# Reading the interface between a minibinder and BolA

The starting design is a 94-residue minibinder that rests its first and third helices against the cell division protein BolA from Anaplasmataceae.

Starting binder: SEAAVAARRDAIIEIVYEIFDEVEELVSGSPKLFKEAKAVTKKSRDKMRVQAKKIKKAAKKSKKAVQKEFKKLQKLIQKIIAKLGKIEEKFSNQ

Target sequence: MTVTQSQLELLIRDAFPEAEITITSLVNDDNHYSIKVISNRFQGKSKLEQHRMIYKILDGLNIHAIQIQTGCK

Backbone model:
Amino acid sequence: MTVTQSQLELLIRDAFPEAEITITSLVNDDNHYSIKVISNRFQGKSKLEQHRMIYKILDGLNIHAIQIQTGCK
Amino acid sequence: SEAAVAARRDAIIEIVYEIFDEVEELVSGSPKLFKEAKAVTKKSRDKMRVQAKKIKKAAKKSKKAVQKEFKKLQKLIQKIIAKLGKIEEKFSNQ
């Protein structure tokens, strides 16, 4: 499933309603993004679990070469 | 450019290596799970190094070749994170 940057942000916002979300298109091809999500929902979770939470949202989407950063408020 | 490709490749790999170190530290209280995690991360570092070299070669060919190899890197990372996630789950359930 191919998504736009706006659709990607909406999907992440649905999972993390009050998160600080930064999405950057890396090569201007709608397939390669850098994603940074800062959320209180990551509190007490390992970096691995934080990344797994993001990858579950992205599962089944046609998105490549994603650089993912996570953090807590 | 080749420099931009290398910078992006390295930024992605660095984040994943930080995850490897954290997982090993978190499960270090279980000698069995620590050994399992070390085996997975060692093999994963080898696979990522191979993929990084393919990205370097692709950067000399075309933008399309680079995109293809980054897609392979992303798929490899997703598989690795899934494996390490199972190890963390085992540790949490002890």
């Amino acid at each position: 499933m191919t998504v736009t940057q706006s659709q990607l942000e909406l999907l992440i916002r649905d999972a993390f309603p009050e998160a600080e979300i930064t999405i950057t298109s890396l090569v201007n091809d709608d397939n390669h993004y850098s994603i940074k999500v800062i959320s209180n929902r990551f509190q007490g979770k390992s970096k691995l679990e934080q990344h797994r939470m993001i990858y579950k949202i992205l599962d089944g989407l046609n998105i490549h070469a994603i650089q993912i950063q996570t953090g807590c408020k | 450019s080749e420099a931009a490709v290398a910078a992006r490749r390295d930024a992605i790999i660095e984040i994943v290596y930080e995850i490897f170190d954290e997982v090993e530290e978190l499960v270090s209280g279980s000698p069995k799970l620590f050994k399992e995690a070390k085996a997975v991360t060692k093999k994963s570092r080898d696979k990522m190094r191979v993929q990084a070299k393919k990205i370097k070669k692709a950067a000399k060919k075309s933008k399309k070749a680079v995109q293809k190899e980054f897609k392979k890197l992303q798929k490899l990372i997703q598989k690795i994170i899934a494996k390490l996630g199972k190890i963390e789950e085992k540790f949490s359930n002890q």

On helix 1, binder Ile19 and Val23 meet target Leu48, while binder Arg8 reaches a target strand at Leu26. Helix 3 runs from target His64 and Ala65 to the helical surface formed by target Leu48, Arg52 and Tyr55.

All structures and binding changes here are computed, not measured. Each candidate makes substitutions in the current lead, the best binder so far, which is initially the starting design.

## 1. I81D/G85Y

Binder Ile81 lies against target Leu48, Arg52 and Tyr55, and binder Gly85 grazes the first two. Is I81D/G85Y expected to keep, gain or lose binding?

It is expected to lose a great deal, and the starting design stays. No reliable pose emerges. Burying a charge at position 81 is a plausible cause, though the added tyrosine may contribute.

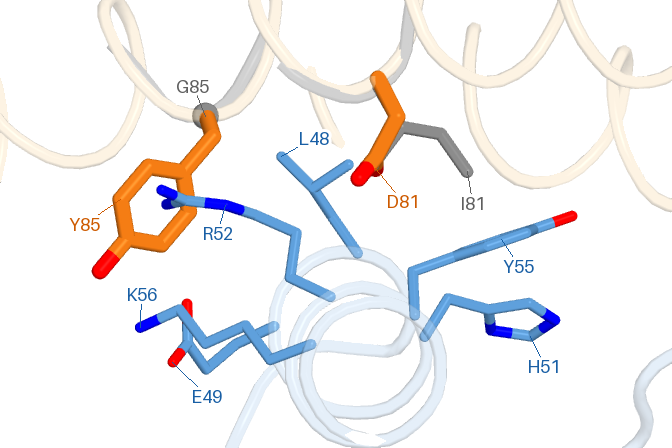
I81D/G85Y overlaid on the earlier pose near target Leu48, Arg52 and Tyr55, with old side chains gray, new ones orange and target residues blue. In every panel, a dashed line is a polar contact in that particular model; the text follows the consensus of the predictions, so the two can differ.

## 2. I81Q

I81Q changes only the isoleucine facing target Leu48, Arg52 and Tyr55. Does this candidate outperform the current lead?

No, its predicted binding is far poorer, and it is dropped. The binder cannot be placed with confidence. Even an uncharged polar group seems costly here, suggesting that this patch needs a hydrophobic partner.

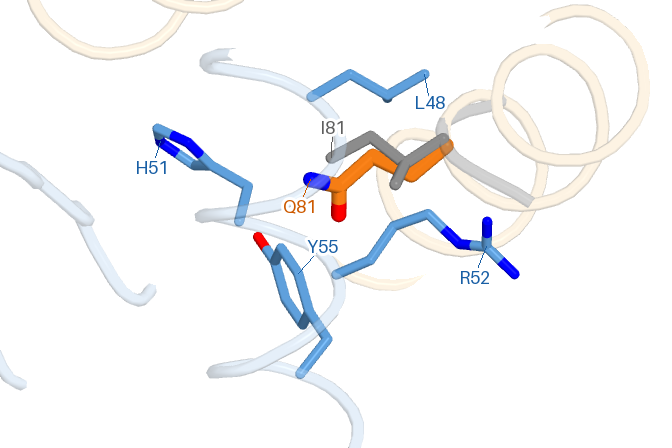
I81Q overlaid on the earlier pose, beside target Leu48, His51, Arg52 and Tyr55.

## 3. K71S/Q78V

On helix 3, binder Lys71 touches target His64 and binder Gln78 touches target Tyr55. Is K71S/Q78V going to bind worse?

No, it is predicted to bind better and becomes the current lead. Binder Ser71 keeps the contact with target His64 and adds a hydrogen bond between their backbones, while binder Val78 meets target Tyr55. Serine may allow a closer approach and valine may suit the aromatic ring, but this pair does not separate their effects.

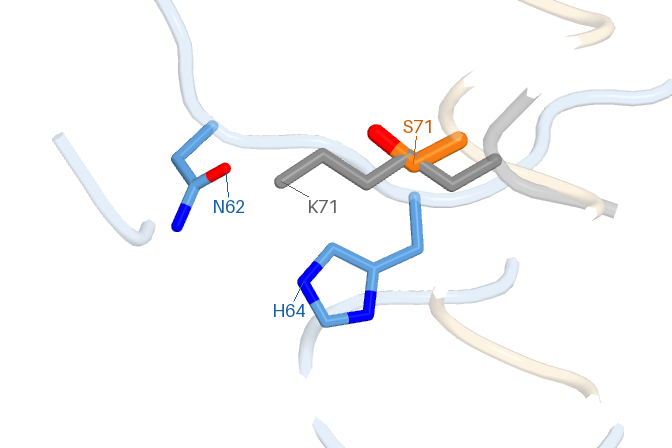
K71S beside target Asn62 and His64.

## 4. I19L/V78E

Binder Ile19 sits against target Lys47, Leu48 and His51, and binder Val78 against target Tyr55. Does I19L/V78E strengthen or weaken the complex?

In the model it does neither appreciably, so the current lead stands. Both new residues keep the same partners, although binder Glu18 loses its salt bridge to target Lys47. Leucine probably preserves the hydrophobic fit, and glutamate's carbon stem may stand in for valine.

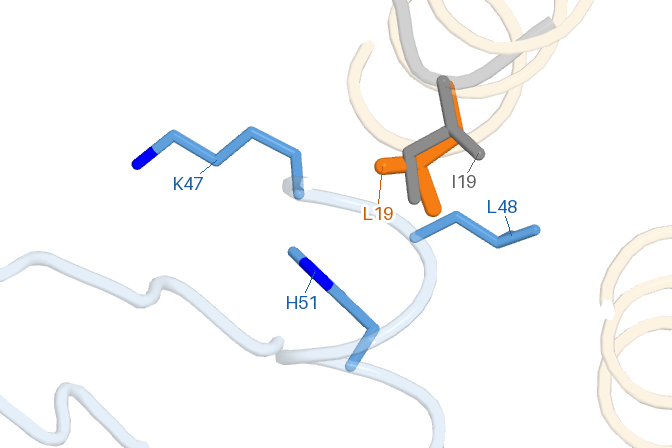
I19L beside target Lys47, Leu48 and His51.

## 5. Q67N/I81W

In the current lead, binder Gln67 hydrogen-bonds to target Asp29 and touches target His64, while binder Ile81 meets target Leu48 and Arg52. Is Q67N/I81W deleterious to binding?

No, it is predicted to be highly advantageous, and both substitutions carry forward. Binder Trp81 spans target Leu48, Arg52 and Tyr55. Binder Asn67 hydrogen-bonds to target His32 and, through its own backbone, to target His64. A broad ring probably covers the helical patch more fully, though the gain belongs to the pair.

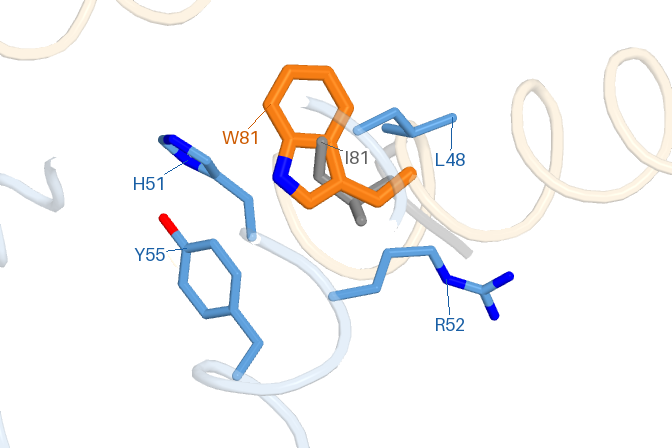
I81W beside target Leu48, His51, Arg52 and Tyr55.

## 6. I19F/E88R

Binder Ile19 contacts target Lys47, Leu48 and His51, and binder Glu88 hydrogen-bonds to target Ser46 while touching target Leu48. Should I19F/E88R keep, gain or lose binding?

A large loss is predicted, and the candidate is set aside. The binder adopts a different pose, with its Phe19 against target Gln67 and its Arg88 touching target Tyr55 and hydrogen-bonding to the backbone of target Ile63 and Ile66. Added bulk, reversed charge or both may disfavor the original arrangement.

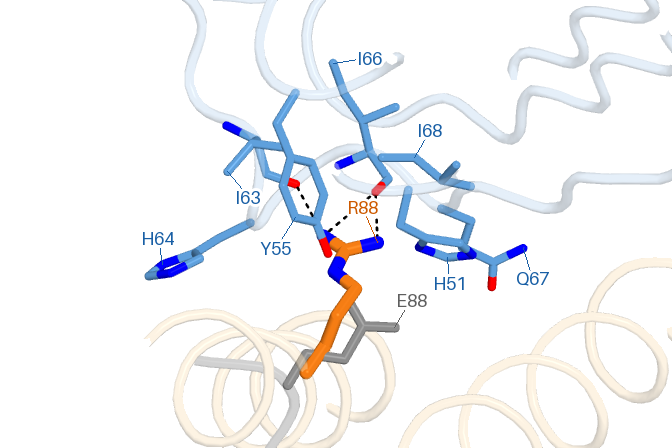
E88R near target Tyr55, Ile63 and Ile66, with the old binder overlaid on the new pose.

## 7. I19R/N67E

Binder Ile19 nestles against target Lys47, Leu48 and His51, while binder Asn67 bonds to target His32 and His64. Is it fair to say that I19R/N67E outperforms the current lead?

No, it falls far short in the prediction and is not kept. There is no dependable pose to inspect, but arginine would bring positive charge into a largely nonpolar contact beside target Lys47, and glutamate might be repelled by target Asp29.

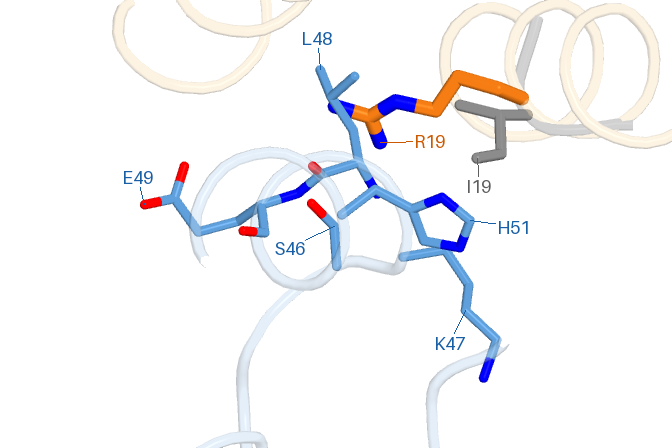
I19R overlaid on the earlier pose, near target Lys47, Leu48 and His51.

## 8. I77Y/L84F

Binder Ile77 leans on target Tyr55, and binder Leu84 only brushes target Leu48. Will I77Y/L84F bind worse?

Yes, much worse by the model's estimate, leaving the current lead in place. The complex has no trustworthy predicted arrangement. One or both rings may be too bulky for these positions on helix 3.

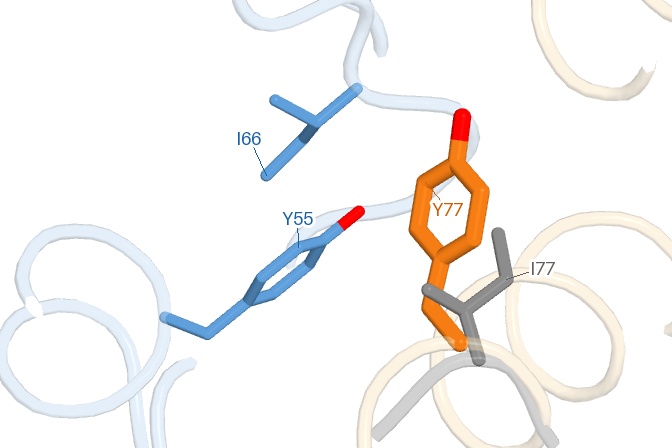
I77Y overlaid on the earlier pose, near target Tyr55 and Ile66.

## 9. W81F

Binder Trp81 covers target Leu48, Arg52 and Tyr55. Does W81F strengthen or weaken the complex?

It strengthens the modelled complex and becomes the current lead. Binder Phe81 keeps those partners and adds target His51. Binder Leu84 now settles against target Leu48, and binder Ser71 regains its backbone bond to target His64. The smaller ring probably supplies hydrophobic cover while letting the helix seat more snugly.

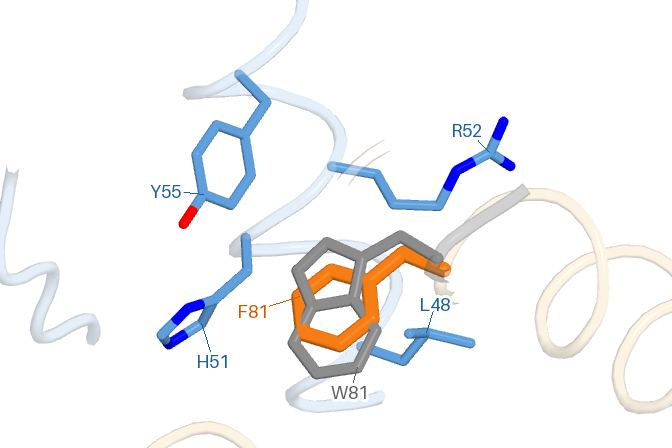
W81F among target Leu48, His51, Arg52 and Tyr55.

## 10. I77L

Binder Ile77 rests against target Tyr55. Is I77L, a swap between isomers, deleterious to binding?

Yes, it is predicted to be, so isoleucine stays. Leucine makes only glancing contact with target Tyr55, and binder Arg8 loses its hold on target Val27 and His32. Isoleucine's branch near the backbone seems to put its bulk where the tyrosine can meet it.

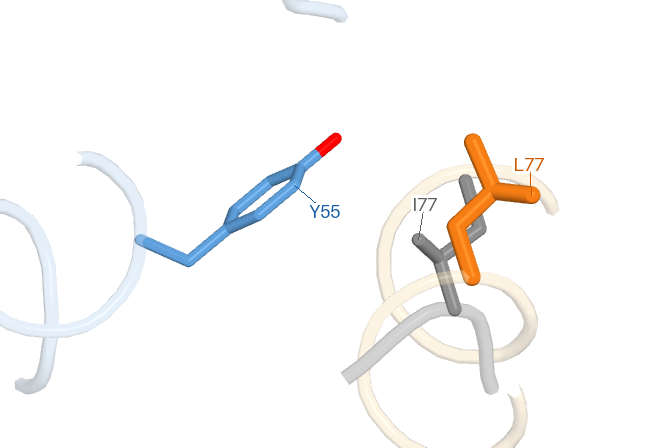
I77L beside target Tyr55.

## 11. N67E/E88A

Binder Asn67 touches target His64 and forms a backbone hydrogen bond to it, while binder Glu88 engages target Ser46 and Leu48. Is N67E/E88A likely to keep, gain or lose binding?

It is predicted to lose heavily and is discarded. Binder Glu67 merely skims target Asn31, binder Ala88 has no steady partner, and the backbone bond from binder Ser71 disappears. Polar anchors are lost at both ends of helix 3's contact surface, and either loss could matter.

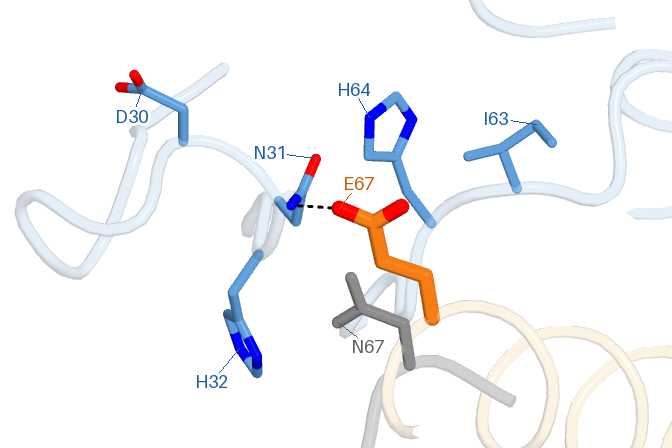
N67E near target Asp30, Asn31, His32 and His64.

## 12. I77M

I77M puts a flexible, unbranched chain in place of the isoleucine touching target Tyr55. Does it outperform the current lead?

No, its computed binding is weaker, and it is not adopted. Methionine scarcely reaches the tyrosine, and binder Ala11 parts from target Gln67. As with leucine, hydrophobicity appears insufficient without the matching shape.

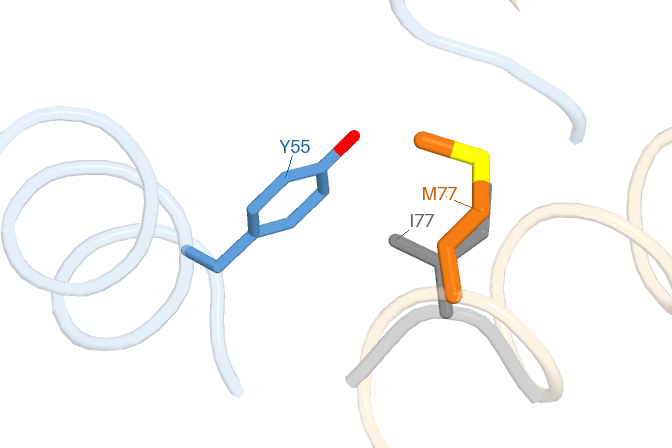
I77M beside target Tyr55.

## 13. V78F/F81W

Binder Val78 meets target Tyr55, and binder Phe81 meets target Leu48, His51, Arg52 and Tyr55. Is V78F/F81W going to bind worse?

Yes, weaker binding is predicted, and the current lead holds. Tryptophan keeps the same partners, and binder Phe78 adds target Lys56 and Asp59, so the contacts do not explain the decline. Candidate 9 suggests that returning to tryptophan contributes, while the effect of V78F remains unresolved.

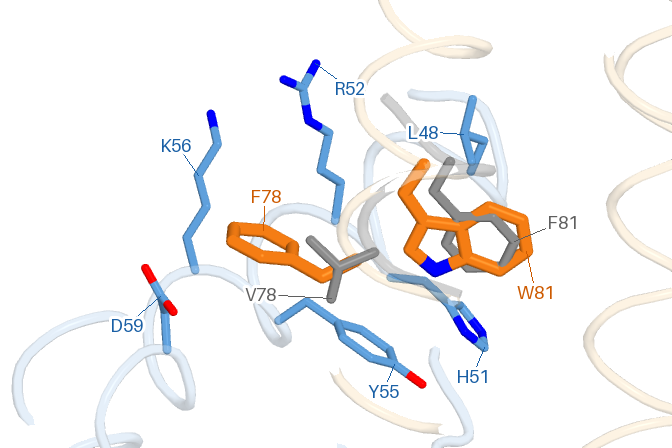
V78F/F81W near target Leu48, His51, Arg52, Tyr55, Lys56 and Asp59.

## 14. E22L/L84S

Binder Glu22 lies alongside target Lys47, and binder Leu84 alongside target Leu48. Does E22L/L84S strengthen or weaken the complex?

It greatly weakens the predicted complex and goes no further. No convincing pose is found. Removing a negative charge beside a lysine could hurt, as could withdrawing nonpolar cover from a leucine.

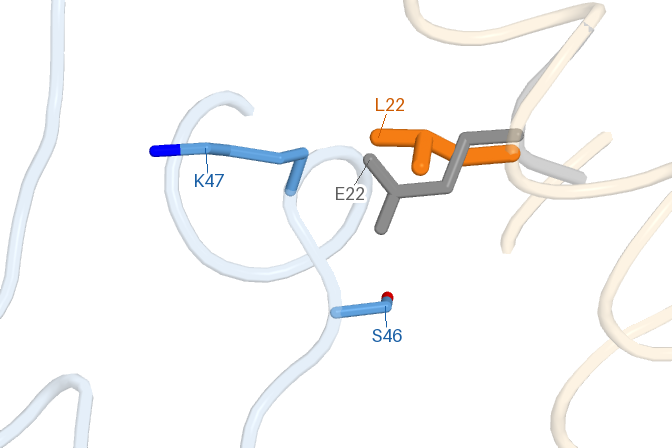
E22L overlaid on the earlier pose, near target Ser46 and Lys47.

## 15. R8I/V78Q

Binder Arg8 stretches over target Leu26, Val27 and His32, hydrogen-bonding to the histidine, and binder Val78 touches target Tyr55. Is R8I/V78Q deleterious?

Yes, predicted binding falls, and neither substitution is kept. Binder Ile8 still meets target Leu26 and His32 but lacks the hydrogen bond and the valine contact. Binder Gln78 stays on target Tyr55, while binder Ser71 loses its backbone bond. Arginine's reach may matter, though restoring the starting glutamine could also cost something.

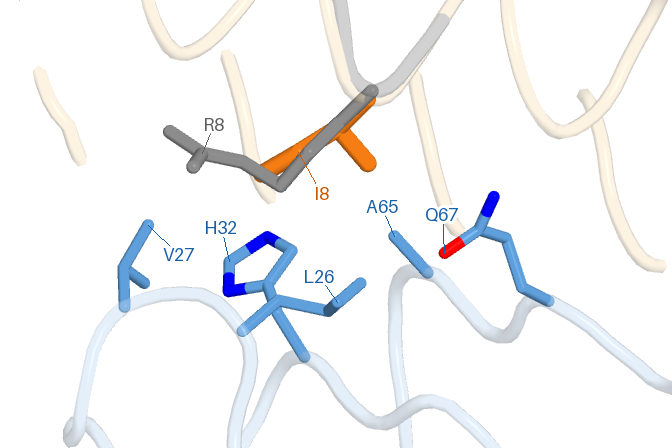
R8I near target Leu26, Val27 and His32.

## 16. I12Q/S71V

Binder Ile12 contacts target Ile66 and Gln67, and binder Ser71 shares a backbone hydrogen bond with target His64. Should I12Q/S71V keep, gain or lose binding?

It is expected to keep about the same binding, so the current lead remains. Binder Gln12 only grazes target Tyr55, Ala65 and Ile66, and binder Val71 rests on target His64 without the bond. Either the lost interactions contribute little or the valine contact offsets them.

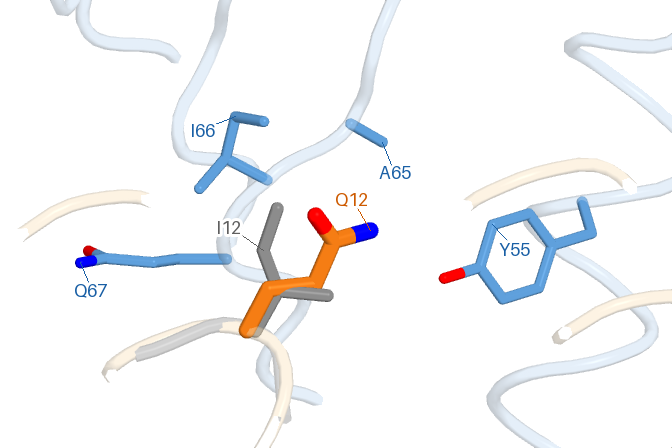
I12Q near target Tyr55, Ala65, Ile66 and Gln67.

## 17. G85W

Binder Gly85 has only faint contact with target Leu48 and Arg52. Does G85W outperform the current lead?

No, its predicted binding is on par, and glycine stays. Tryptophan lies across target Leu48, Glu49 and Arg52, while binder Arg8 loses its hydrogen bond to target His32. There appears to be room for a ring but no net reward. Together with I81Q, this points to aspartate as the likelier problem in candidate 1.

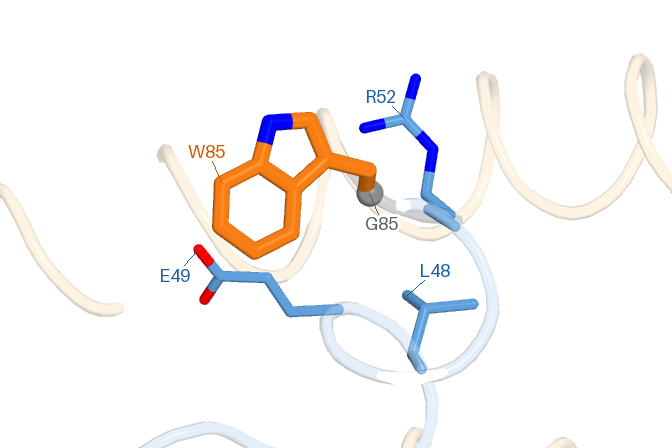
G85W beside target Leu48, Glu49 and Arg52.

## What BolA wants from a binder

The best design of the series is candidate 9, which differs from the start by Q67N/K71S/Q78V/I81F. It is predicted to bind far better than the start, with a confidently modelled interface.

Its sequence: SEAAVAARRDAIIEIVYEIFDEVEELVSGSPKLFKEAKAVTKKSRDKMRVQAKKIKKAAKKSKKAVNKEFSKLQKLIVKIFAKLGKIEEKFSNQ

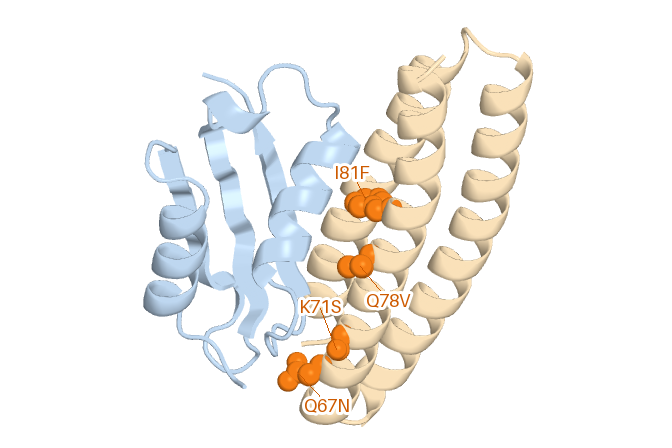
The whole final complex, with the target pale blue, the binder pale orange and side chains that differ from the start shown as orange spheres.

The predictions favor a hydrophobic center over target Leu48, His51, Arg52 and Tyr55. Single substitutions give the clearest evidence: binder position 81 prefers phenylalanine to tryptophan and fares very badly with glutamine, while position 77 prefers isoleucine to leucine or methionine. Paired substitutions suggest keeping aliphatic side chains at binder positions 19 and 84. Valine suits position 78, although glutamate is tolerated there alongside I19L.

Around this center, the favored design places binder Arg8 by target His32, binder Asn67 and Ser71 by target His64, binder Glu22 by target Lys47 and binder Glu88 by target Ser46. These polar residues change only in pairs of substitutions, so their individual worth is less certain, and binder positions 12, 71 and 85 appear to allow some variety.

The predictions argue against polar groups at the center, against stripping the polar anchors around it, and against adding large rings simply to touch more of the target.